The target is a putative restriction endonuclease domain-containing protein.

Target sequence: MNTKKKAMDGIKEFPVTYEVYAAMPDDGKRYEIVDGIMEMMSPGPSTNHQEVSGELEFVLKQTCKSEYKIFHAPLDVILSDTVVLQPDILMIHRSRLHIVTARGIEGPPDLVVEILSPGSRNRDKVIKMKSYAKHGVQEYWIIDTESRTLERYRHDNSELYVLQHLFEGDNRVESAMFPCVSFVLSDIFKEILS

Starting nanobody, numbered sequentially along the chain: QVQLQESGGGLVQAGESLRLSCAASGGEGFIIEMGWFRQAPGKEREFVASINWRGSSTYAMDFVKGRFTISRDNSKNTLYLQMNSLKPEDTAVYYCAALVLPGPGSITNLLDYWGQGTQVTVSS

Backbone model:
């Protein structure tokens, strides 16, 4: 039997909580928990992923660090006792720093960014997107290094994200929720390998 | 492979108690959680209760809260289920199970191992 489990009517599989996860030995791998199901994350990111992640964090900090605390993976974001995720980049308004703890982030960031890899596309666009929306992360960005795009999603009244804008090329990335965010999209892609 | 061996099942009257035991042995990897599941005749197997390997956290279904207590004895590598105030609807085969993190170098996610089961029968 494989290790992946699905919840059904009543609990038919072991529920993995943060306490189970935090107590296990360090095996050199990274894990996430979605609705009590723990899954191993892909091996380390590509150089393109690292370039985009580093450049994005840099530009966000240049204009947003006075208002927001900004972190990058690896870092646990604990959304509930059965949901623990590791977004590539996140922002937390400095009025909400009570969620920044020694264990990680204990609550929803204001912004979460996922930078796609081939092995994580469905997970980031379907499974993790639903989980972030359900747990109150107001804005979600998906960055695709292959198509060189940024999709900006906002939470709607039904606990679902709605695509607000697709940025490409030399578009300037902006967000009404984050007035401090302003950068030309192509700038975060200019060092990646083709 | 991790081997799990249950004992302590039997026939009892409603209102009585039983203590199930599960001895864990062998295998590679690290047991991160152990627990009990049960399967009543004509029904699907269902989760009953679990405990993390450190013993610091337990989780149990509402239908057994206050009646069943899960515990472990690390010196004997043994998991227990104390079942009090038994009811006829608790009649089932009870399975011990372990959730295991594979050893270093494995690309496999978590694995689960199961015992053979022990029958608990509660007559009215």
């Amino acid at each position: 039997m494989n290790t992946k489990k699905k919840a059904m009517d009543g609990i038919k599989e072991f529920p993995v909580t943060y306490e189970v996860y935090a107590a296990m030995p360090d095996d050199g791998k990274r894990y996430e928990i979605v609705d009590g199901i723990m899954e191993m994350m892909s091996p380390g990111p590509s150089t393109n992923h690292q370039e985009v992640s580093g450049e994005l964090e840099f530009v966000l900090k240049q204009t947003c660090k006075s208002e927001y605390k900004i972190f990058h993976a690896p870092l646990d974001v604990i959304l509930s006792d059965t949901v623990v995720l590791q977004p590539d980049i996140l922002m937390i308004h400095r009025s909400r720093l009570h969620i920044v703890t020694a264990r990680g982030i204990e609550g929803p960031p204001d912004l979460v960014v996922e930078i796609l890899s081939p092995g994580s596309r469905n997970r980031d666009k379907v499974i993790k997107m639903k989980s972030y929306a359900k747990h109150g992360v107001q804005e979600y960005w998906i960055i695709d290094t292959e198509s060189r795009t940024l999709e900006r999603y906002r939470h709607d009244n039904s606990e679902l994200y709605v695509l607000q804008h697709l940025f490409e090329g030399d578009n300037r990335v902006e967000s009404a929720m984050f007035p401090c965010v302003s950068f030309v999209l192509s700038d975060i892609f200019k060092e990646i390998l083709s | 492979q991790v081997q799990l061996q249950e004992s302590g099942g039997g026939l009892v009257q409603a209102g009585e108690s039983l203590r199930l035991s599960c001895a864990a042995s062998g295998g590679e990897g690290f047991i991160i959680e152990m627990g009990w599941f049960r399967q009543a005749p004509g029904k699907e197997r269902e989760f009953v209760a679990s405990i993390n390997w450190r013993g610091s956290s337990t989780y149990a279904m509402d239908f057994v809260k206050g009646r069943f207590t899960i515990s472990r004895d690390n010196s004997k590598n043994t998991l227990y289920l104390q079942m009090n105030s038994l009811k006829p609807e608790d009649t089932a085969v009870y399975y011990c199970a372990a959730l295991v993190l594979p050893g270093p170098g494995s690309i496999t996610n978590l694995l689960d191992y199961w015992g053979q089961g022990t029958q608990v029968t509660v007559s009215s």

All structures and effects on binding described here are computed, and none has been measured.

The first variant puts serine in place of Gly29, leucine in place of Asn52 and isoleucine in place of Asn109, and is predicted to impair binding. In the starting nanobody, Asn52 of CDR2 rests against the target's Val20, Asn109 of CDR3 only grazes the target, and Gly29 of CDR1 makes no lasting contact. The variant cannot be placed reliably, so no single mutation can be blamed. The starting sequence remains the working design.

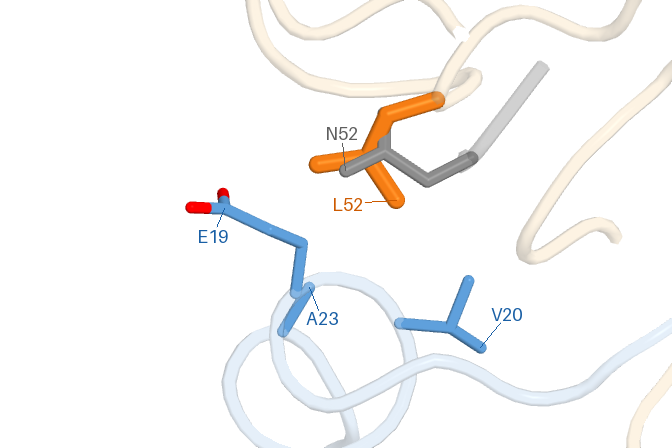
Leucine in place of Asn52 near Glu19, Val20 and Ala23, with the old side chain gray, the new one orange and target residues blue. Here and below, any dashes link polar atoms that lie close in one sampled model; the text goes by what most predictions agree on, which may be fewer bonds.

With tyrosine in place of Phe30, glutamate in place of Gly35 and valine in place of Leu111, computed binding goes down sharply. Phe30 lies against the target's Pro25, Gly35 brushes its Phe14, and Leu111 has no regular partner. No dependable complex emerges. Forcing a charged side chain in beside an aromatic ring could be costly, although the glutamate is not tested alone.

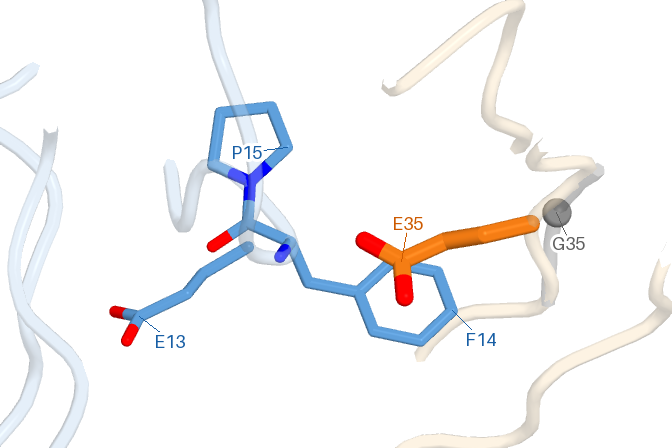
Glutamate in place of Gly35, laid onto the earlier design's pose near the target's Glu13, Phe14 and Pro15.

Leucine in place of Met34, leucine in place of Asn52 and isoleucine in place of Asn109 are together predicted to be tolerated. Position 34 in CDR1 still only skims the target's Phe14, Leu52 reaches its Glu19 as well as Val20, and Ile109 falls out of contact. The pose shifts, bringing the binder's Ile107 onto the target's Tyr21 and Met24 but parting Phe30, Ile32 and Leu101 from the target's Pro25, Val20 and Asp27, respectively. Gains and losses appear to cancel, and the working design is unchanged.

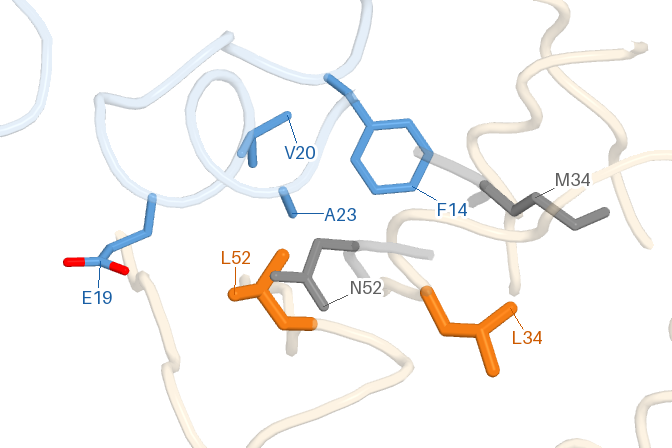
Leucines in place of Asn52 and Met34, with the target's Phe14, Glu19, Val20 and Ala23.

Valine in place of Leu99, on its own, is expected to reduce affinity greatly. This CDR3 leucine sits against the target's Phe14, and with valine the complex has no well-defined arrangement. Valine is just as nonpolar but is shorter and branches closer to the backbone, which suggests that shape matters here.

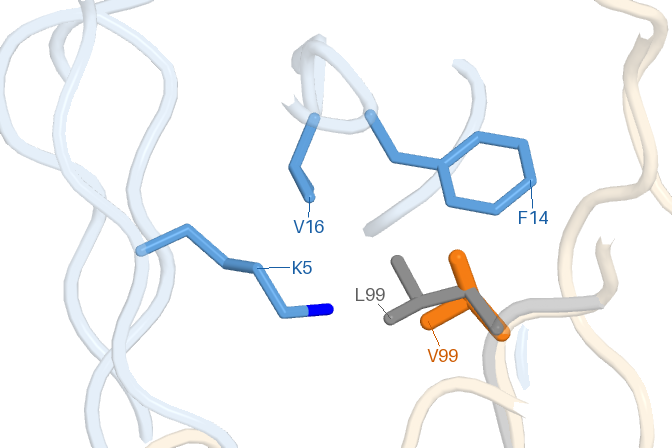
Valine in place of Leu99, laid onto the earlier design's pose with the target's Lys5, Phe14 and Val16.

A variant carrying methionine in place of Glu33, tryptophan in place of Ser50 and serine in place of Leu111 is predicted to be damaging. Glu33 of CDR1 and Ser50 of CDR2 both meet the target's Phe14, and Glu33 also touches its Val20, while Leu111 stays clear. The new binding mode is uncertain. Tryptophan may overcrowd the space beside Phe14, but the other mutations could also contribute.

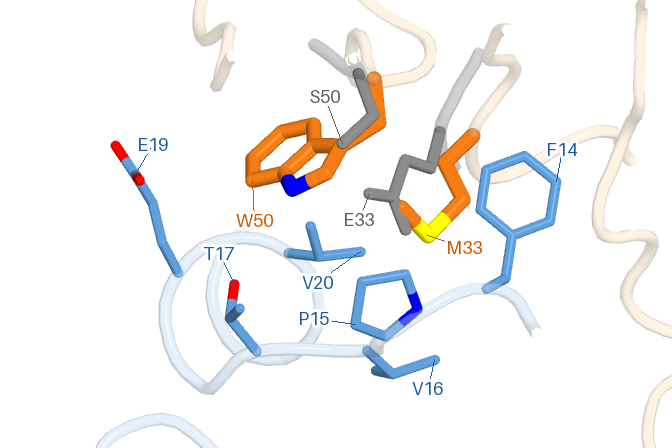
Methionine in place of Glu33 and tryptophan in place of Ser50, near the target's Phe14, Pro15, Val16 and Val20.

Combining leucine in place of Met34, leucine in place of Asn52 and arginine in place of Asp112 is expected to enhance affinity greatly. Asp112 of CDR3 had no stable partner, whereas Arg112 forms a salt bridge with the target's Glu13. The two leucines make the same contacts as when paired with Ile109. The pose again shifts at the expense of the same Phe30, Ile32 and Leu101 contacts, and the binder's Tyr59 now extends to the target's Asp81 and Thr82.

Since the leucines brought no net gain alongside Ile109, the charge reversal is the likeliest source of the advance, though it is never tested alone. All three mutations enter the working design.

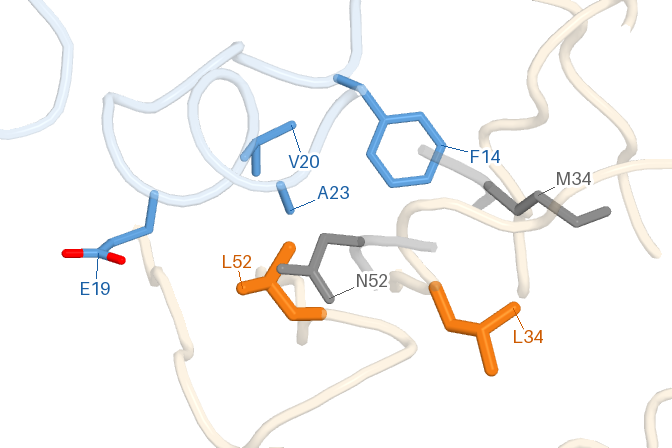
Leucines in place of Asn52 and Met34 in this variant, beside the target's Phe14, Glu19, Val20 and Ala23.

Computed binding goes down steeply with asparagine in place of Thr108, valine in place of Leu110 and lysine in place of Arg112. In the working design, Thr108 and Leu110 of CDR3 only lightly touch the target's Tyr31 and Met24, respectively, and Arg112 pairs with its Glu13. The variant finds no convincing pose despite keeping the positive charge. Lysine may lack arginine's reach and hydrogen-bonding geometry, or the other mutations may disturb the loop.

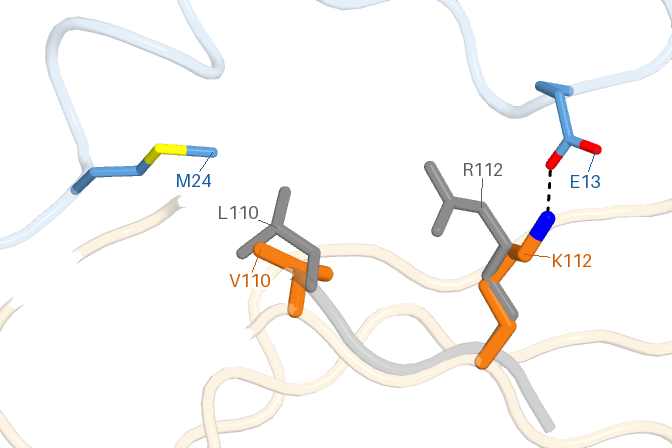
Lysine in place of Arg112 and valine in place of Leu110, with the target's Glu13 and Met24.

Glutamate in place of Ile32, leucine in place of Tyr59 and isoleucine in place of Leu110 are jointly predicted to be very damaging. Ile32 of CDR1 contacts the target's Met24, which Leu110 just reaches, and Tyr59 of CDR2 spreads across its Pro15, Thr17, Asp81 and Thr82. The resulting complex is poorly defined. Either a charge beside methionine or the loss of the broad tyrosine ring could plausibly be responsible.

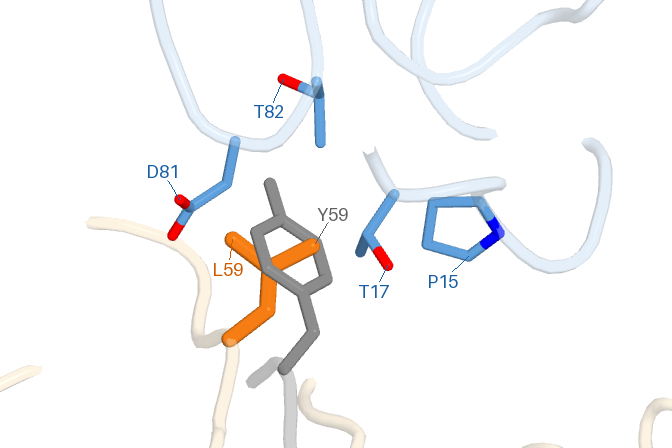
Leucine in place of Tyr59, near the target's Pro15, Thr17, Asp81 and Thr82.

Alanine in place of Glu33 is predicted to be advantageous. The glutamate lay against the target's Phe14 and Val20, and alanine keeps only the Phe14 contact. Nearby, CDR3 engages more fully: Thr108 settles on the target's Tyr31, Leu110 on its Met24, and Arg112 hydrogen-bonds to the backbone of Phe14. Removing a carboxylate from nonpolar surroundings probably lowers the cost of shedding water, and the smaller side chain may allow a closer fit. Ala33 joins the working design.

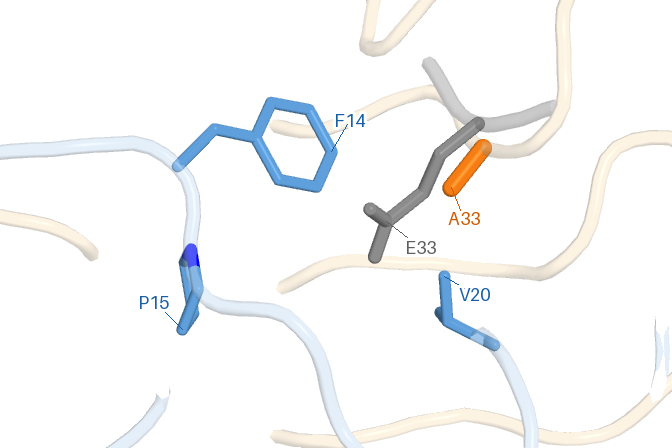
Alanine in place of Glu33, with the target's Phe14, Pro15 and Val20.

Threonine in place of Glu28 leaves computed binding about level. Neither side chain at this CDR1 position holds a contact with the target, consistent with the charge mattering little here. The binder's Ile32 picks up the target's Ala23 while Leu52 lets go of its Glu19, and the mutation is not kept.

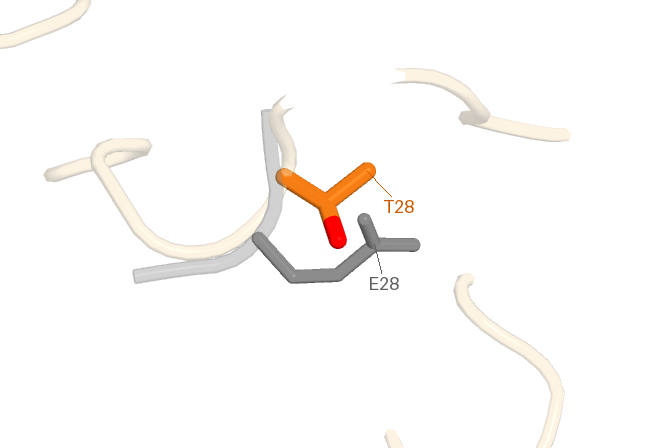
Threonine in place of Glu28, with no target residue close enough to be drawn.

Aspartate in place of Ser56 is predicted to be tolerated. This CDR2 position stays off the target with either residue, so the added charge presumably faces solvent. The working design retains serine.

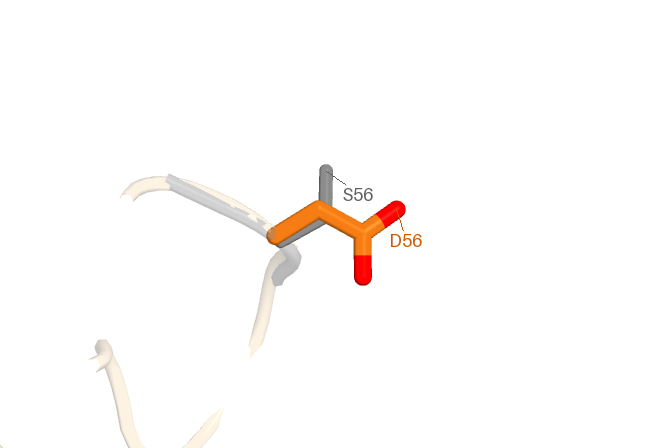
Aspartate in place of Ser56, with no target residue near enough to show.

Tyrosine in place of Leu99 is predicted to impair binding severely. Leucine's contact with the target's Phe14 gives way to a complex that cannot be modelled with confidence. An aromatic partner for phenylalanine might seem attractive, but this result and the valine result together suggest a space that fits leucine and accepts neither a large ring nor early branching.

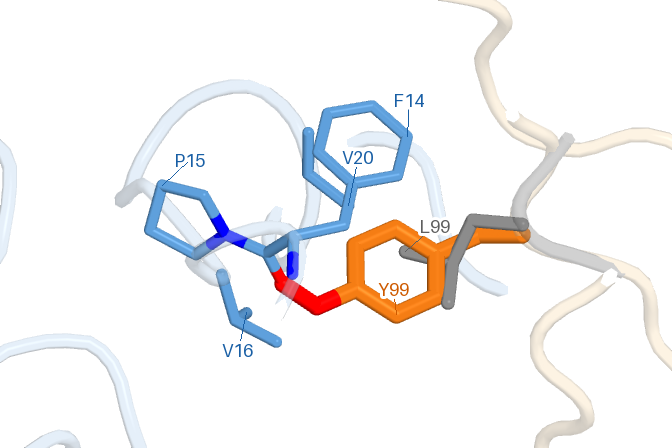
Tyrosine in place of Leu99, among the target's Phe14, Pro15, Val16 and Val20.

A large drop in affinity is expected from histidine in place of Tyr59, serine in place of Ile107 and phenylalanine in place of Arg112. Each replaces a well-connected residue. Tyr59 covers the target's patch around Pro15, Ile107 of CDR3 nestles among its Met24, Pro25, Asp27, Tyr31 and Met38, and Arg112 engages its Glu13 and Phe14. Serine offers little nonpolar surface and phenylalanine cannot form a salt bridge, but with no trustworthy pose the loss cannot be apportioned.

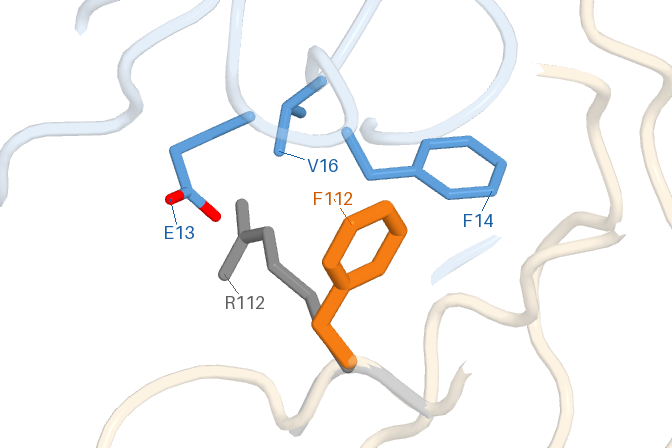
Phenylalanine in place of Arg112, laid onto the earlier design's pose near the target's Glu13, Phe14 and Val16.

With leucine in place of Ile32, isoleucine in place of Asn109 and serine in place of Leu111, computed binding hardly moves. Leu32 preserves the contacts with the target's Val20 and Met24, and position 111 remains out of contact. Ile109 gains the target's Tyr31 and Met38, and Leu99 its Val16, but Ile107 withdraws from its Met24, Pro25 and Asp27. CDR3 seems to trade one set of contacts for another, and none of these mutations is carried forward.

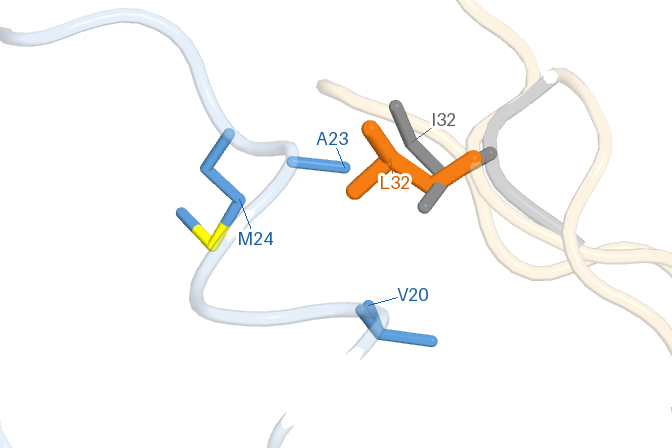
Leucine in place of Ile32, beside the target's Val20, Ala23 and Met24.

Asparagine in place of Leu110 is expected to reduce affinity. Leucine presses against the target's Met24, whereas asparagine loses that contact and merely grazes its Met38. The two side chains are similar in size, so the likely cause is a polar amide where the methionines favor a hydrocarbon. Leu110 stays.

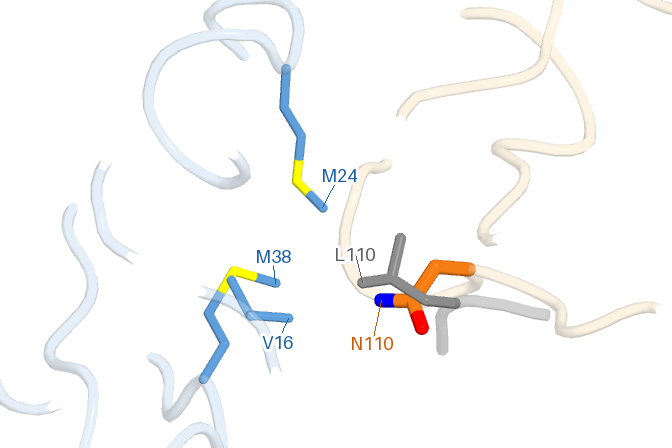
Asparagine in place of Leu110, with the target's Val16, Met24 and Met38.

Glycine in place of Leu99 is predicted to be damaging, though less so than valine or tyrosine. The complex stays defined, but position 99 now scarcely reaches the target's Phe14. CDR3 rearranges: Leu101 meets the target's Met24, Asn109 hydrogen-bonds to its Met38 backbone, Thr108 leaves its Tyr31, and Arg112 switches from the backbone of Phe14 to that of Lys12. An empty space may be easier to accommodate than an ill-fitting side chain, but leucine still fares best and is retained.

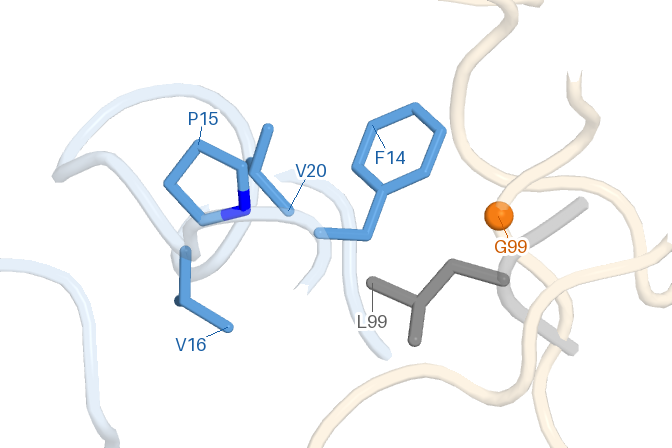
Glycine in place of Leu99, near the target's Phe14, Pro15, Val16 and Val20.

The best design overall therefore has alanine in place of Glu33, leucine in place of Met34, leucine in place of Asn52 and arginine in place of Asp112. It is predicted to bind far better than the starting nanobody, with moderate confidence in the modelled interface.

Its sequence is: QVQLQESGGGLVQAGESLRLSCAASGGEGFIIALGWFRQAPGKEREFVASILWRGSSTYAMDFVKGRFTISRDNSKNTLYLQMNSLKPEDTAVYYCAALVLPGPGSITNLLRYWGQGTQVTVSS

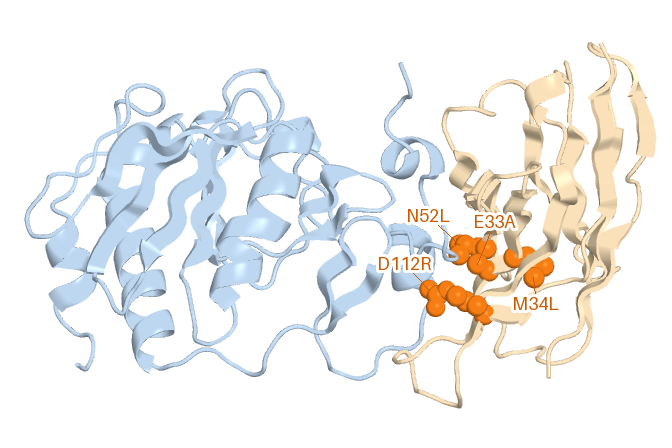
The whole final complex, with the target pale blue, the binder pale orange and side chains that differ from the start as orange spheres.

The predictions favor a close, mostly nonpolar fit around the target's Phe14, supplied by the binder's Ala33, Phe37, Ser50, Ala97 and Leu99. Single mutations support alanine over glutamate at 33 and leucine at 99. Around the target's Val20 and Met24, the favored side chains are aliphatic: isoleucine or leucine at binder position 32, Leu52, Ile107 and, with the most direct evidence, Leu110. The binder's Tyr59 lays a broad ring over the target's Pro15, while framework Phe47 and Met61 hold its Ile11, with Phe47 adding a backbone hydrogen bond. Charge appears useful where it has a partner, as with the binder's Arg112 opposite Glu13 and its Glu44 opposite Lys12.

The predictions argue against reshaping Leu99, making position 110 polar or keeping an acid at 33. More tentatively, because the mutations came in groups, they discourage adding bulk or charge near the target's Phe14 and replacing the binder's Tyr59, Ile107 or Arg112. The mutations tried at binder positions 28 and 56, away from the target, offer no predicted gain.